# Fitting a minibinder to a DeoR family regulator

An arginine on a loop of the target meets an unusual mix of partners: two phenylalanines, an aspartate and another arginine, all from the starting binder. The target is a DeoR family transcriptional regulator from Bacteroidota, or possibly one domain of it, and the binder is a 67-residue minibinder.

Target sequence: MLKEERLDYILKKLQTDNKVLQTELSNDLQVSEDTVRRDLESLAQSGLLIKVRGGAIPHSPHPYSFKERIGIHEDDKRTIAGKALSFLHDGQTIIMDGGTSTYTLVKMFPANLRLTVITNSVPIAMQLMEHPSTEVILTGGRVFKNSQVTSGLDTIRMLEKFRADICFLGVCSLHPTAGITGIDLGETEVKYSMIRSASRVMALATIDKMGTAEPFKVCDITELDTIITDRVNEEVIQPYLNLGIKVI

Starting binder: MTKEEQRKERFFKRIKRKLKRFMERDGDDDEEEFAAIDNMTPEELAEFAKERGYGHFFDDSLKDLLQ

Folding the sequences together gives this model.
């Protein structure tokens, strides 16, 4: 089998299975595991997959600008947001990360819900301007226009002043062993400061973000208390459950 | 130990780690207290957190654990 044919097989299997294992590929393709490892390295250097221990997983399937993501999976985001509302009570302090799933949650706040919301997201802060019962704290810092969020040391230092009851985290990619990962180092650093500033951390993620990764690590997956997703698939969620993370 | 018990234990360890993280940030990083936290039951940890002023941050997490 030509190298080009092996690489094409690997990419097709990755698209179908959402992961590939070196041992299974070695058996499937009748080549050594060292050959498969080199093939995976070649594909990773071309940006076509993310290497992990013993295999590879896909990149996030979503575009990463905030504007582009608004129109994608809207019903699924409303499902996630509906589940997240059950954790909100009057008098809580909430860190609300940027993202279209968290934005959808904020749009669904009942008018009488009394919260303090800390966010680095310009769209979330603007949405909450119309909410009668919410105190809003928008972090300072430089704005990343793609994500429409503040970032940098000023953002991180401001977040570190707070003790929030819950952080609702927007995520690009979730994986049981690769952790929470993203495409921008500055954004991943801010997300980590949010995680460290809350007693409970809840990731809002459509199911297709599970089992994917991006180049920059936010944290180990075990920093999450709960993953709130649109669809609970027992096979997909089992590794997270085994780590003591709730998936609803 | 059952899978459900293992999951609860990992969740409980996470709560302890987070409590210590906030205590360290506040300057309450006594090594003997941290060792004691590691050996507490969920009920003991809830009482400890309440007495030290951390109760409201962890009430929901501890309620989830005890159910």
């Amino acid at each position: 089998m030509l190298k080009e044919e092996r690489l094409d097989y690997i990419l097709k299997k990755l698209q179908t299975d959402n992961k590939v294992l070196q041992t299974e590929l070695s058996n499937d393709l009748q080549v050594s595991e060292d050959t498969v490892r080199r093939d995976l390295e070649s594909l990773a250097q071309s940006g076509l997959l993310i290497k992990v221990r013993g295999g590879a997983i896909p990149h996030s399937p979503h575009p990463y600008s905030f504007k582009e993501r608004i129109g994608i999976h809207e019903d699924d985001k409303r499902t996630i947001a509906g589940k997240a509302l059950s954790f909100l009570h009057d008098g809580q302090t909430i860190i609300m990360d940027g993202g279209t799933s968290t934005y959808t949650l904020v749009k669904m706040f009942p008018a009488n819900l009394r919260l303090t919301v800390i966010t680095n997201s310009v769209p979330i802060a603007m949405q909450l301007m119309e909410h009668p019962s919410t105190e809003v704290i928008l972090t300072g810092g430089r704005v990343f226009k793609n994500s429409q969020v503040t970032s940098g040391l000023d953002t991180i230092r401001m977040l570190e002043k707070f003790r929030a009851d819950i952080c609702f985290l927007g995520v690009c990619s979730l994986h049981p062993t690769a952790g929470i990962t993203g495409i921008d180092l500055g954004e991943t650093e801010v997300k980590y400061s949010m995680i460290r500033s809350a007693s409970r951390v809840m990731a809002l993620a459509t199911i297709d973000k599970m089992g994917t990764a991006e180049p920059f690590k936010v944290c180990d997956i075990t920093e999450l208390d709960t993953i709130i997703t649109d669809r609970v698939n027992e096979e997909v969620i089992q590794p997270y459950l085994n780590l003591g993370i709730k998936v609803i | 130990m059952t899978k459900e018990e293992q999951r609860k234990e990992r969740f409980f360890k996470r709560i302890k780690r987070k409590l210590k993280r906030f205590m360290e940030r506040d300057g309450d990083d006594d090594e003997e207290e941290f060792a004691a936290i590691d050996n507490m039951t969920p009920e003991e940890l809830a009482e400890f957190a309440k007495e030290r002023g951390y109760g409201h941050f962890f009430d929901d997490s501890l309620k989830d654990l005890l159910q």

The binder's helix 1 supplies most of the contacts, running from the target's Leu241 and Asn242, past Glu223 and Asp225, to that arginine, Arg163. Its helix 4 lies against target Ser199 and Arg200. Every complex here is a computed model, and every outcome is a prediction rather than a measurement. Each step makes one swap in the incumbent, the best design so far.

## The contacts with target Ser199 and Asn242

Step 1 is F58I, and with it the binder's predicted affinity stays about where it was. The binder's Phe58, on helix 4, rests against target Ser199, whereas isoleucine finds no lasting partner. Other binder residues may compensate, since Phe22 picks up Ser199 and Asp60 forms a salt bridge with target Arg200. The starting design remains the incumbent.

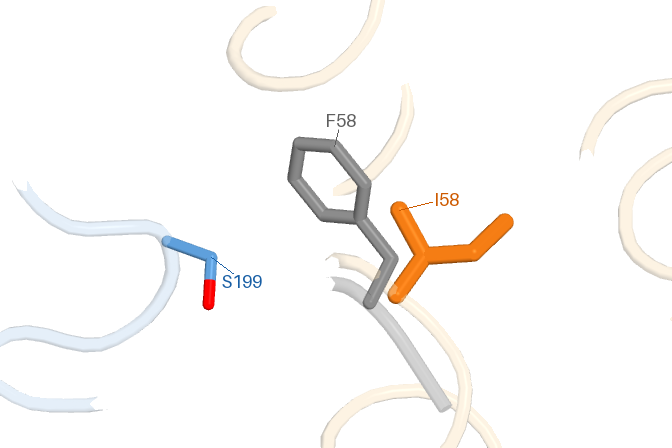
F58I beside target Ser199, with the old side chain in gray, the new one in orange and the target residue in blue. Only one of the repeated predictions is pictured each time, with dashes for its possible hydrogen bonds; a bond that most other predictions lack is treated as absent in the text.

Once R10A is made in step 2, the binder is expected to grip the target more tightly than the incumbent does. Its Arg10, on helix 1, hydrogen bonds to the backbone of target Asn242 and lies against both Asn242 and Leu243. Alanine keeps only the Leu243 contact, while binder Arg7 gains a hydrogen bond to target Gln238. A small, helix-friendly side chain seems to be enough beside the leucine. R10A is carried forward.

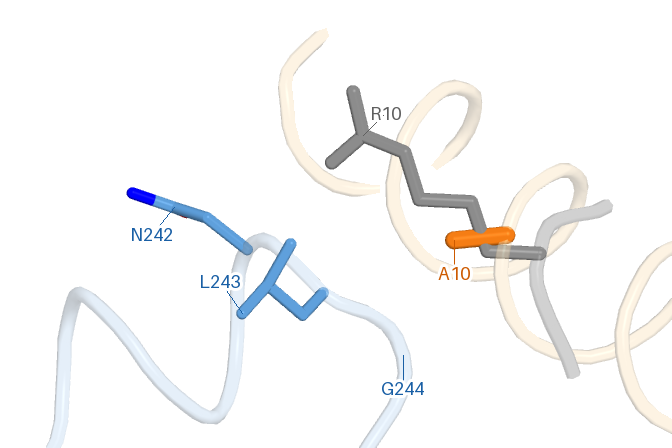
R10A with target Asn242, Leu243 and Gly244.

## Both ends of helix 1

Step 3 brings R25L, which the model rates far inferior to the incumbent at binding. The binder's Arg25 hydrogen bonds to the backbone of target Phe162, despite sitting near the like charge of Arg163. A leucine side chain cannot make that bond, but this variant has no reliable placement on the target, so its contacts cannot explain the drop. The swap is set aside.

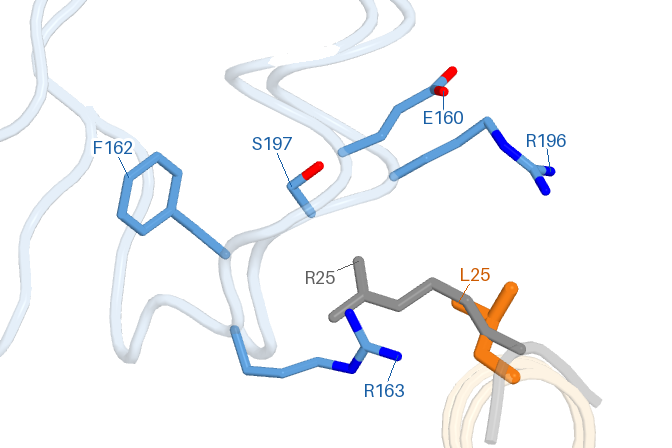
R25L with target Glu160, Phe162, Arg163 and Arg196.

What R7P does in step 4, basically, is reduce predicted binding. The binder's Arg7 hydrogen bonds to target Gln238 and Asn242 and leans on Leu241 and Asn242. Proline retains just the Leu241 contact. The missing hydrogen bonds are a likely cause, and proline may also strain the helix. Arg7 stays.

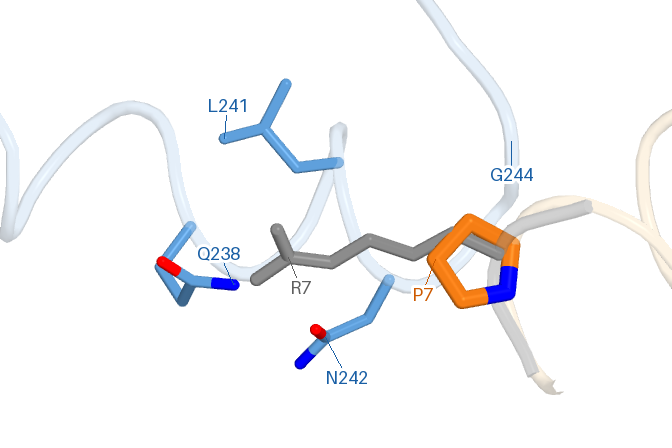
R7P with target Gln238, Leu241 and Asn242.

## Along helix 1 and across to helix 4

With R14A in step 5, the computed affinity falls. The binder's Arg14 lies along target Glu223 and Leu224, hydrogen bonds to the backbones of Leu224 and Gly244, and pairs with Asp225. Alanine merely grazes target Thr222. New contacts elsewhere apparently cannot replace arginine's reach and charge, and the incumbent stands.

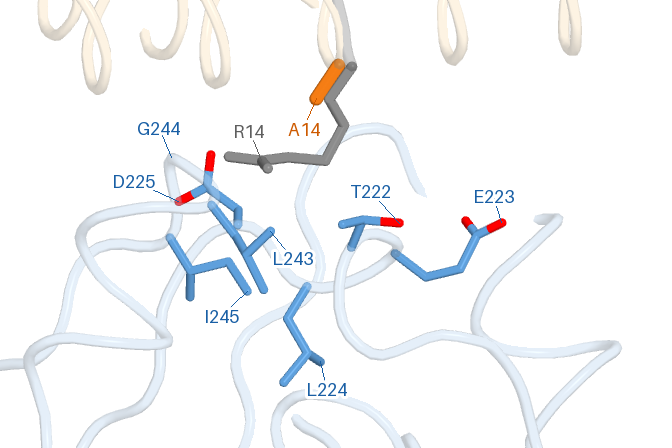
R14A with target Thr222, Glu223, Leu224, Asp225 and Gly244.

Once D59P is made in step 6, the binder is predicted to hold on far more loosely. Its Asp59 has no persistent target contact to lose, yet the proline variant cannot be positioned with confidence. Proline lacks the backbone hydrogen that helices use for bonding, so it may distort helix 4 next to binder Phe57 and Phe58. Asp59 is retained.

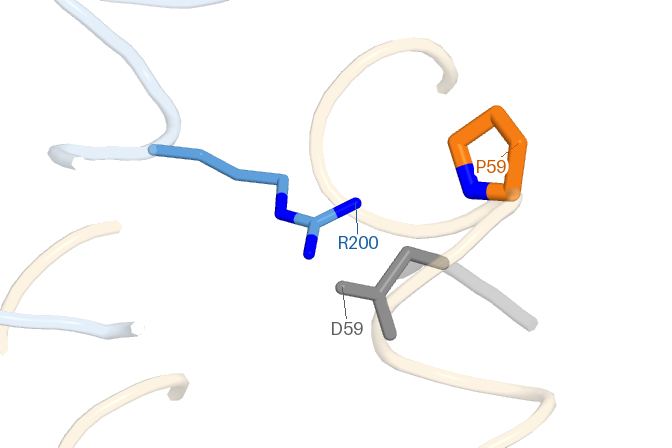
D59P with target Arg200.

## Around target Gly244 and Leu241

In step 7, F11A makes the binder superior to the incumbent in modeled binding. The large ring of binder Phe11, on helix 1, only brushes target Gly244, while alanine settles against it. Glycine has no side chain, so a small partner plausibly allows a closer approach. Helix 4 gains contacts too: binder Phe57 with target Asp165, Phe58 with Ser199, and Asp64 with Arg200. The incumbent is now R10A+F11A.

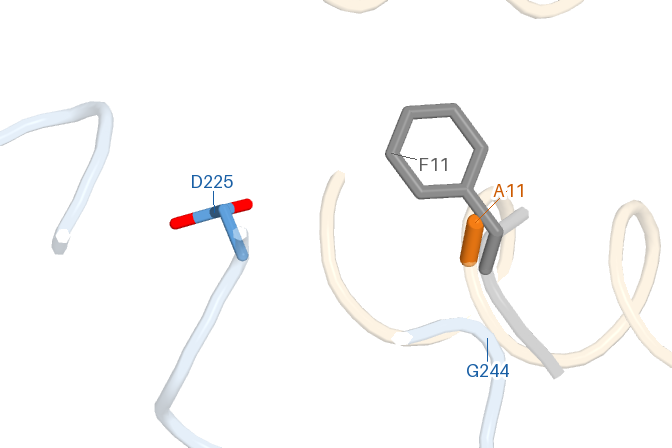
F11A with target Asp225 and Gly244.

The effect of R7N, in step 8, is to weaken predicted binding. Asparagine hydrogen bonds to the backbone of target Leu241 but gives up arginine's bonds to Gln238 and Asn242. Since proline loses the same bonds, this binder position seems to need length as well as polarity. The swap is dropped.

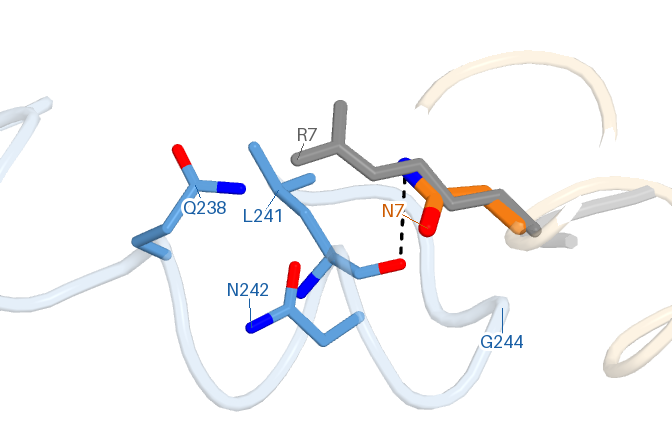
R7N with target Gln238, Leu241 and Asn242.

## The target's Arg163, Lys246 and their neighbors

With R25P in step 9, the predicted affinity is essentially unchanged. In this incumbent, binder Arg25 hydrogen bonds to the backbones of target Glu160 and Phe162. Proline only skims target Arg163, though binder Phe22 gains a backbone hydrogen bond to that residue. The bonds made by Arg25 therefore look dispensable here, but a tie leaves the incumbent in place.

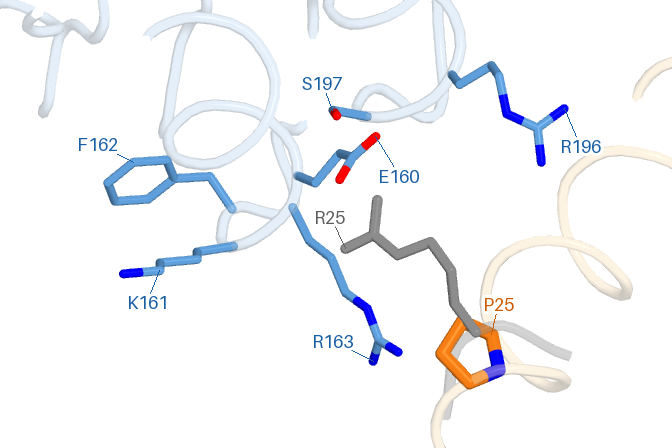
R25P with target Glu160, Phe162 and Arg163.

After D64Q in step 10, the binder is expected to grip about as tightly as the incumbent. Its Asp64, on helix 4, forms salt bridges with target Arg200 and Lys246, while neutral glutamine simply rests against Lys246. Those charge pairs may contribute little, as is common where water competes for them. The swap is not kept.

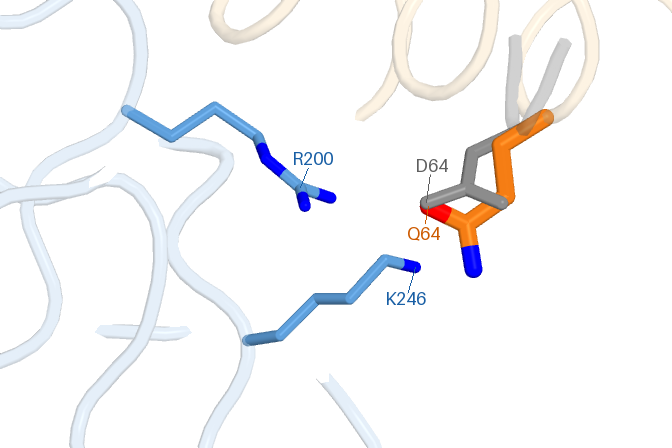
D64Q with target Arg200 and Lys246.

Step 11, A11N, leaves the binder far inferior in predicted binding. The snug fit of binder Ala11 on target Gly244 becomes a glancing touch, as it is with phenylalanine. Both larger residues fare worse than alanine, which suggests limited room, and asparagine may also pay for a polar group with no partner. Ala11 stays.

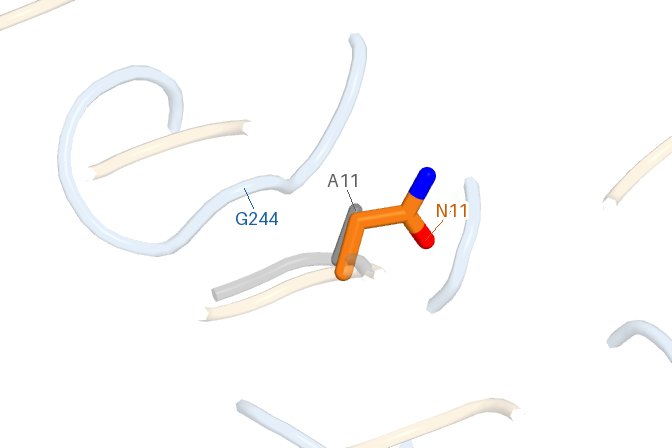
A11N with target Gly244.

Step 12 returns to R25L, and what it does here is boost predicted binding. Leucine gives up the bonds to target Glu160 and Phe162, but nestles against Arg163 and Arg196 and makes a backbone hydrogen bond with Arg163. A neutral, greasy side chain plausibly suits the hydrocarbon stems of these arginines. Meanwhile, binder Lys18 moves its salt bridge from target Asp225 to Glu223.

The only sequence difference from step 3 is alanine instead of phenylalanine at binder position 11. Perhaps that lets helix 1 sit in a way that accommodates leucine. Whatever the mechanism, a swap's value can depend on a residue several turns away. The incumbent becomes R10A+F11A+R25L.

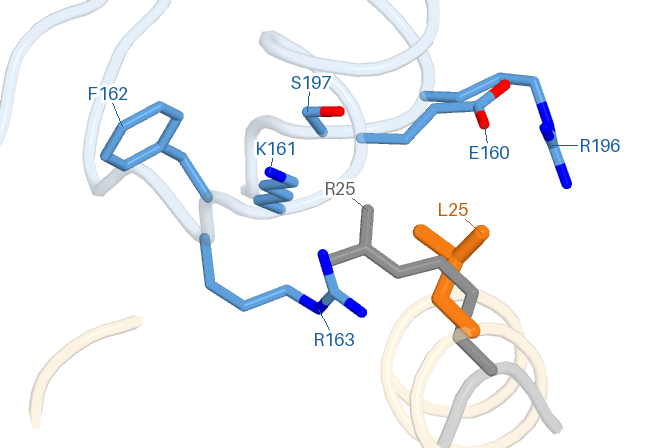
R25L with target Glu160, Phe162, Arg163 and Arg196.

## Helix 4 and the contact with target Thr222

With D59E in step 13, the computed affinity holds roughly steady. Neither aspartate nor the longer glutamate keeps a contact with the target. That fits the idea that proline's trouble at this binder position lies in the backbone. The incumbent is unchanged.

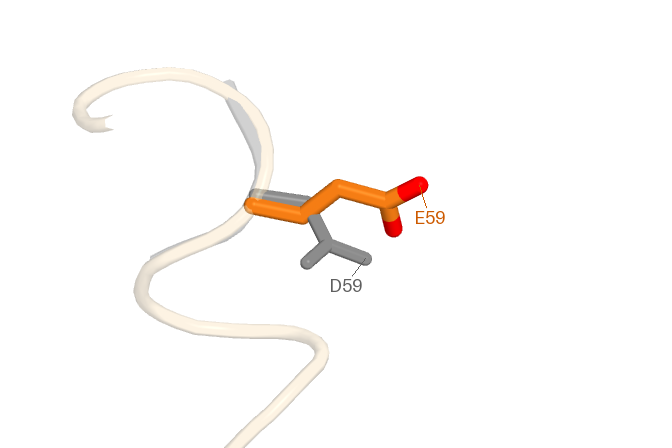
D59E, with no target residue near enough to be drawn.

Once R17V is made in step 14, the modeled grip is far looser. The binder's Arg17, on helix 1, hydrogen bonds to the backbone of target Thr222, and valine has no stable contact at all. Farther away, binder Arg7 loses its hold on target Gln238, Leu241 and Asn242, hinting that the helix shifts. The swap is discarded.

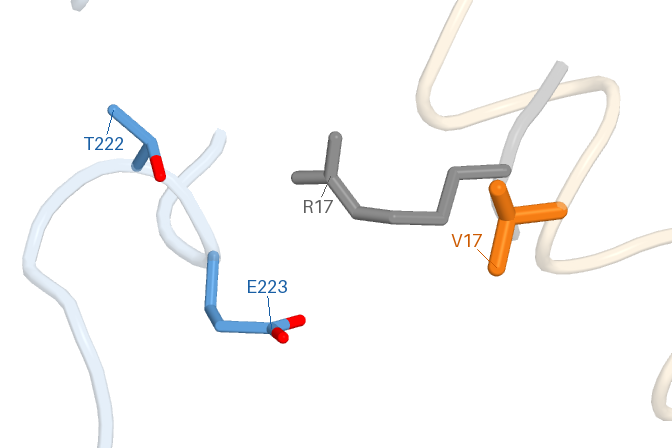
R17V with target Thr222 and Glu223.

In step 15, R17S is predicted to make the binder inferior to the incumbent. Serine also loses the bond to target Thr222, and other contacts slip, including binder Arg14's salt bridge with target Asp225. Both replacements point to Arg17 as a brace for helix 1, and valine's larger penalty may reflect a branched shape that helices tolerate poorly. Arg17 remains.

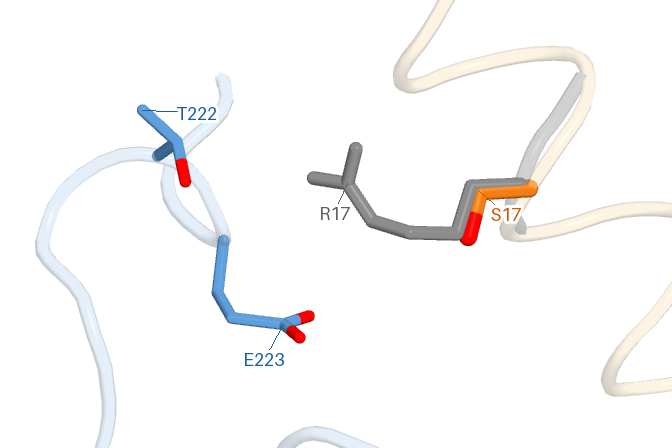
R17S with target Thr222 and Glu223.

## Beside target Arg200 and Asn242

What S61Y does in step 16 is lower predicted binding. The binder's Ser61, on helix 4, touches target Arg200. Tyrosine keeps that contact, adds Ser199 and Asp225, and hydrogen bonds to Asp225. These gains do not explain the outcome, though fitting in a bulky ring may carry a cost. Ser61 is kept.

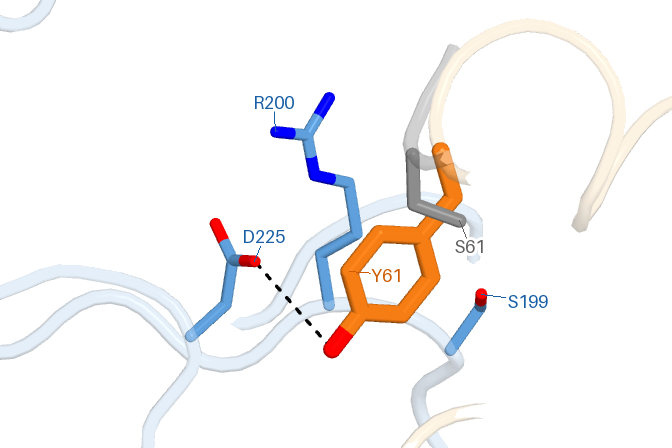
S61Y with target Ser199, Arg200 and Asp225.

With K3E in step 17, the expected affinity stays about the same. The binder's Lys3, early in helix 1, hardly reaches target Asn242, and glutamate makes no lasting contact. Binder Arg14 loses its salt bridge with target Asp225 at no evident cost, so its packing and its bonds to the target backbone may matter more. The incumbent stands.

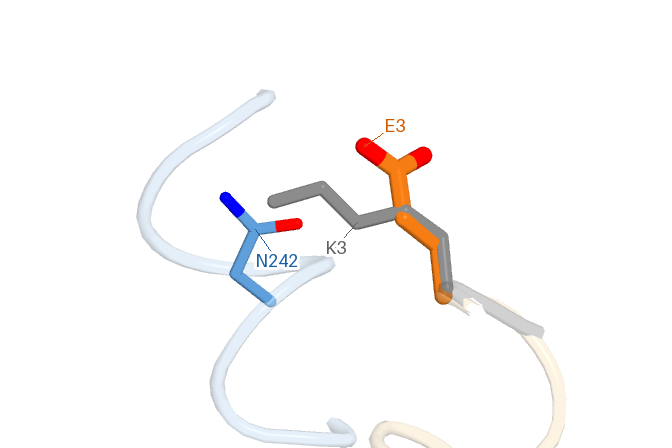
K3E with target Asn242.

## The whole interface

The best design of the series is R10A+F11A+R25L. It is predicted to bind far better than the start, and its interface is modeled with confidence.

Final binder: MTKEEQRKEAAFKRIKRKLKRFMELDGDDDEEEFAAIDNMTPEELAEFAKERGYGHFFDDSLKDLLQ

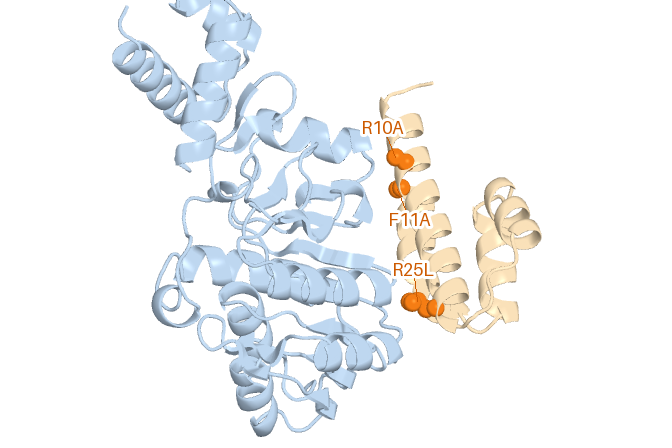
The final complex, with the target in pale blue, the binder in pale orange and the side chains that differ from the start as orange spheres.

The predictions favor long hydrogen bond donors along the binder's helix 1: Arg7 for target Gln238 and Asn242, Arg14 for the backbones of Leu224 and Gly244, and Arg17 for the backbone of Thr222. Between them, they prefer alanine at binder positions 10 and 11, facing target Leu243 and Gly244. At binder position 25 they favor leucine against target Arg163 and Arg196, provided Ala11 is present. The binder's Phe22 and Phe57 also lie against Arg163, although no swap tests them.

Binder positions 3, 58 and 64 tolerate the swaps tried, and position 59 accepts either acidic residue. The models argue against shortening the arginines at 7, 14 and 17, enlarging the side chain at 11, placing tyrosine at 61, or putting proline at 7 or 59.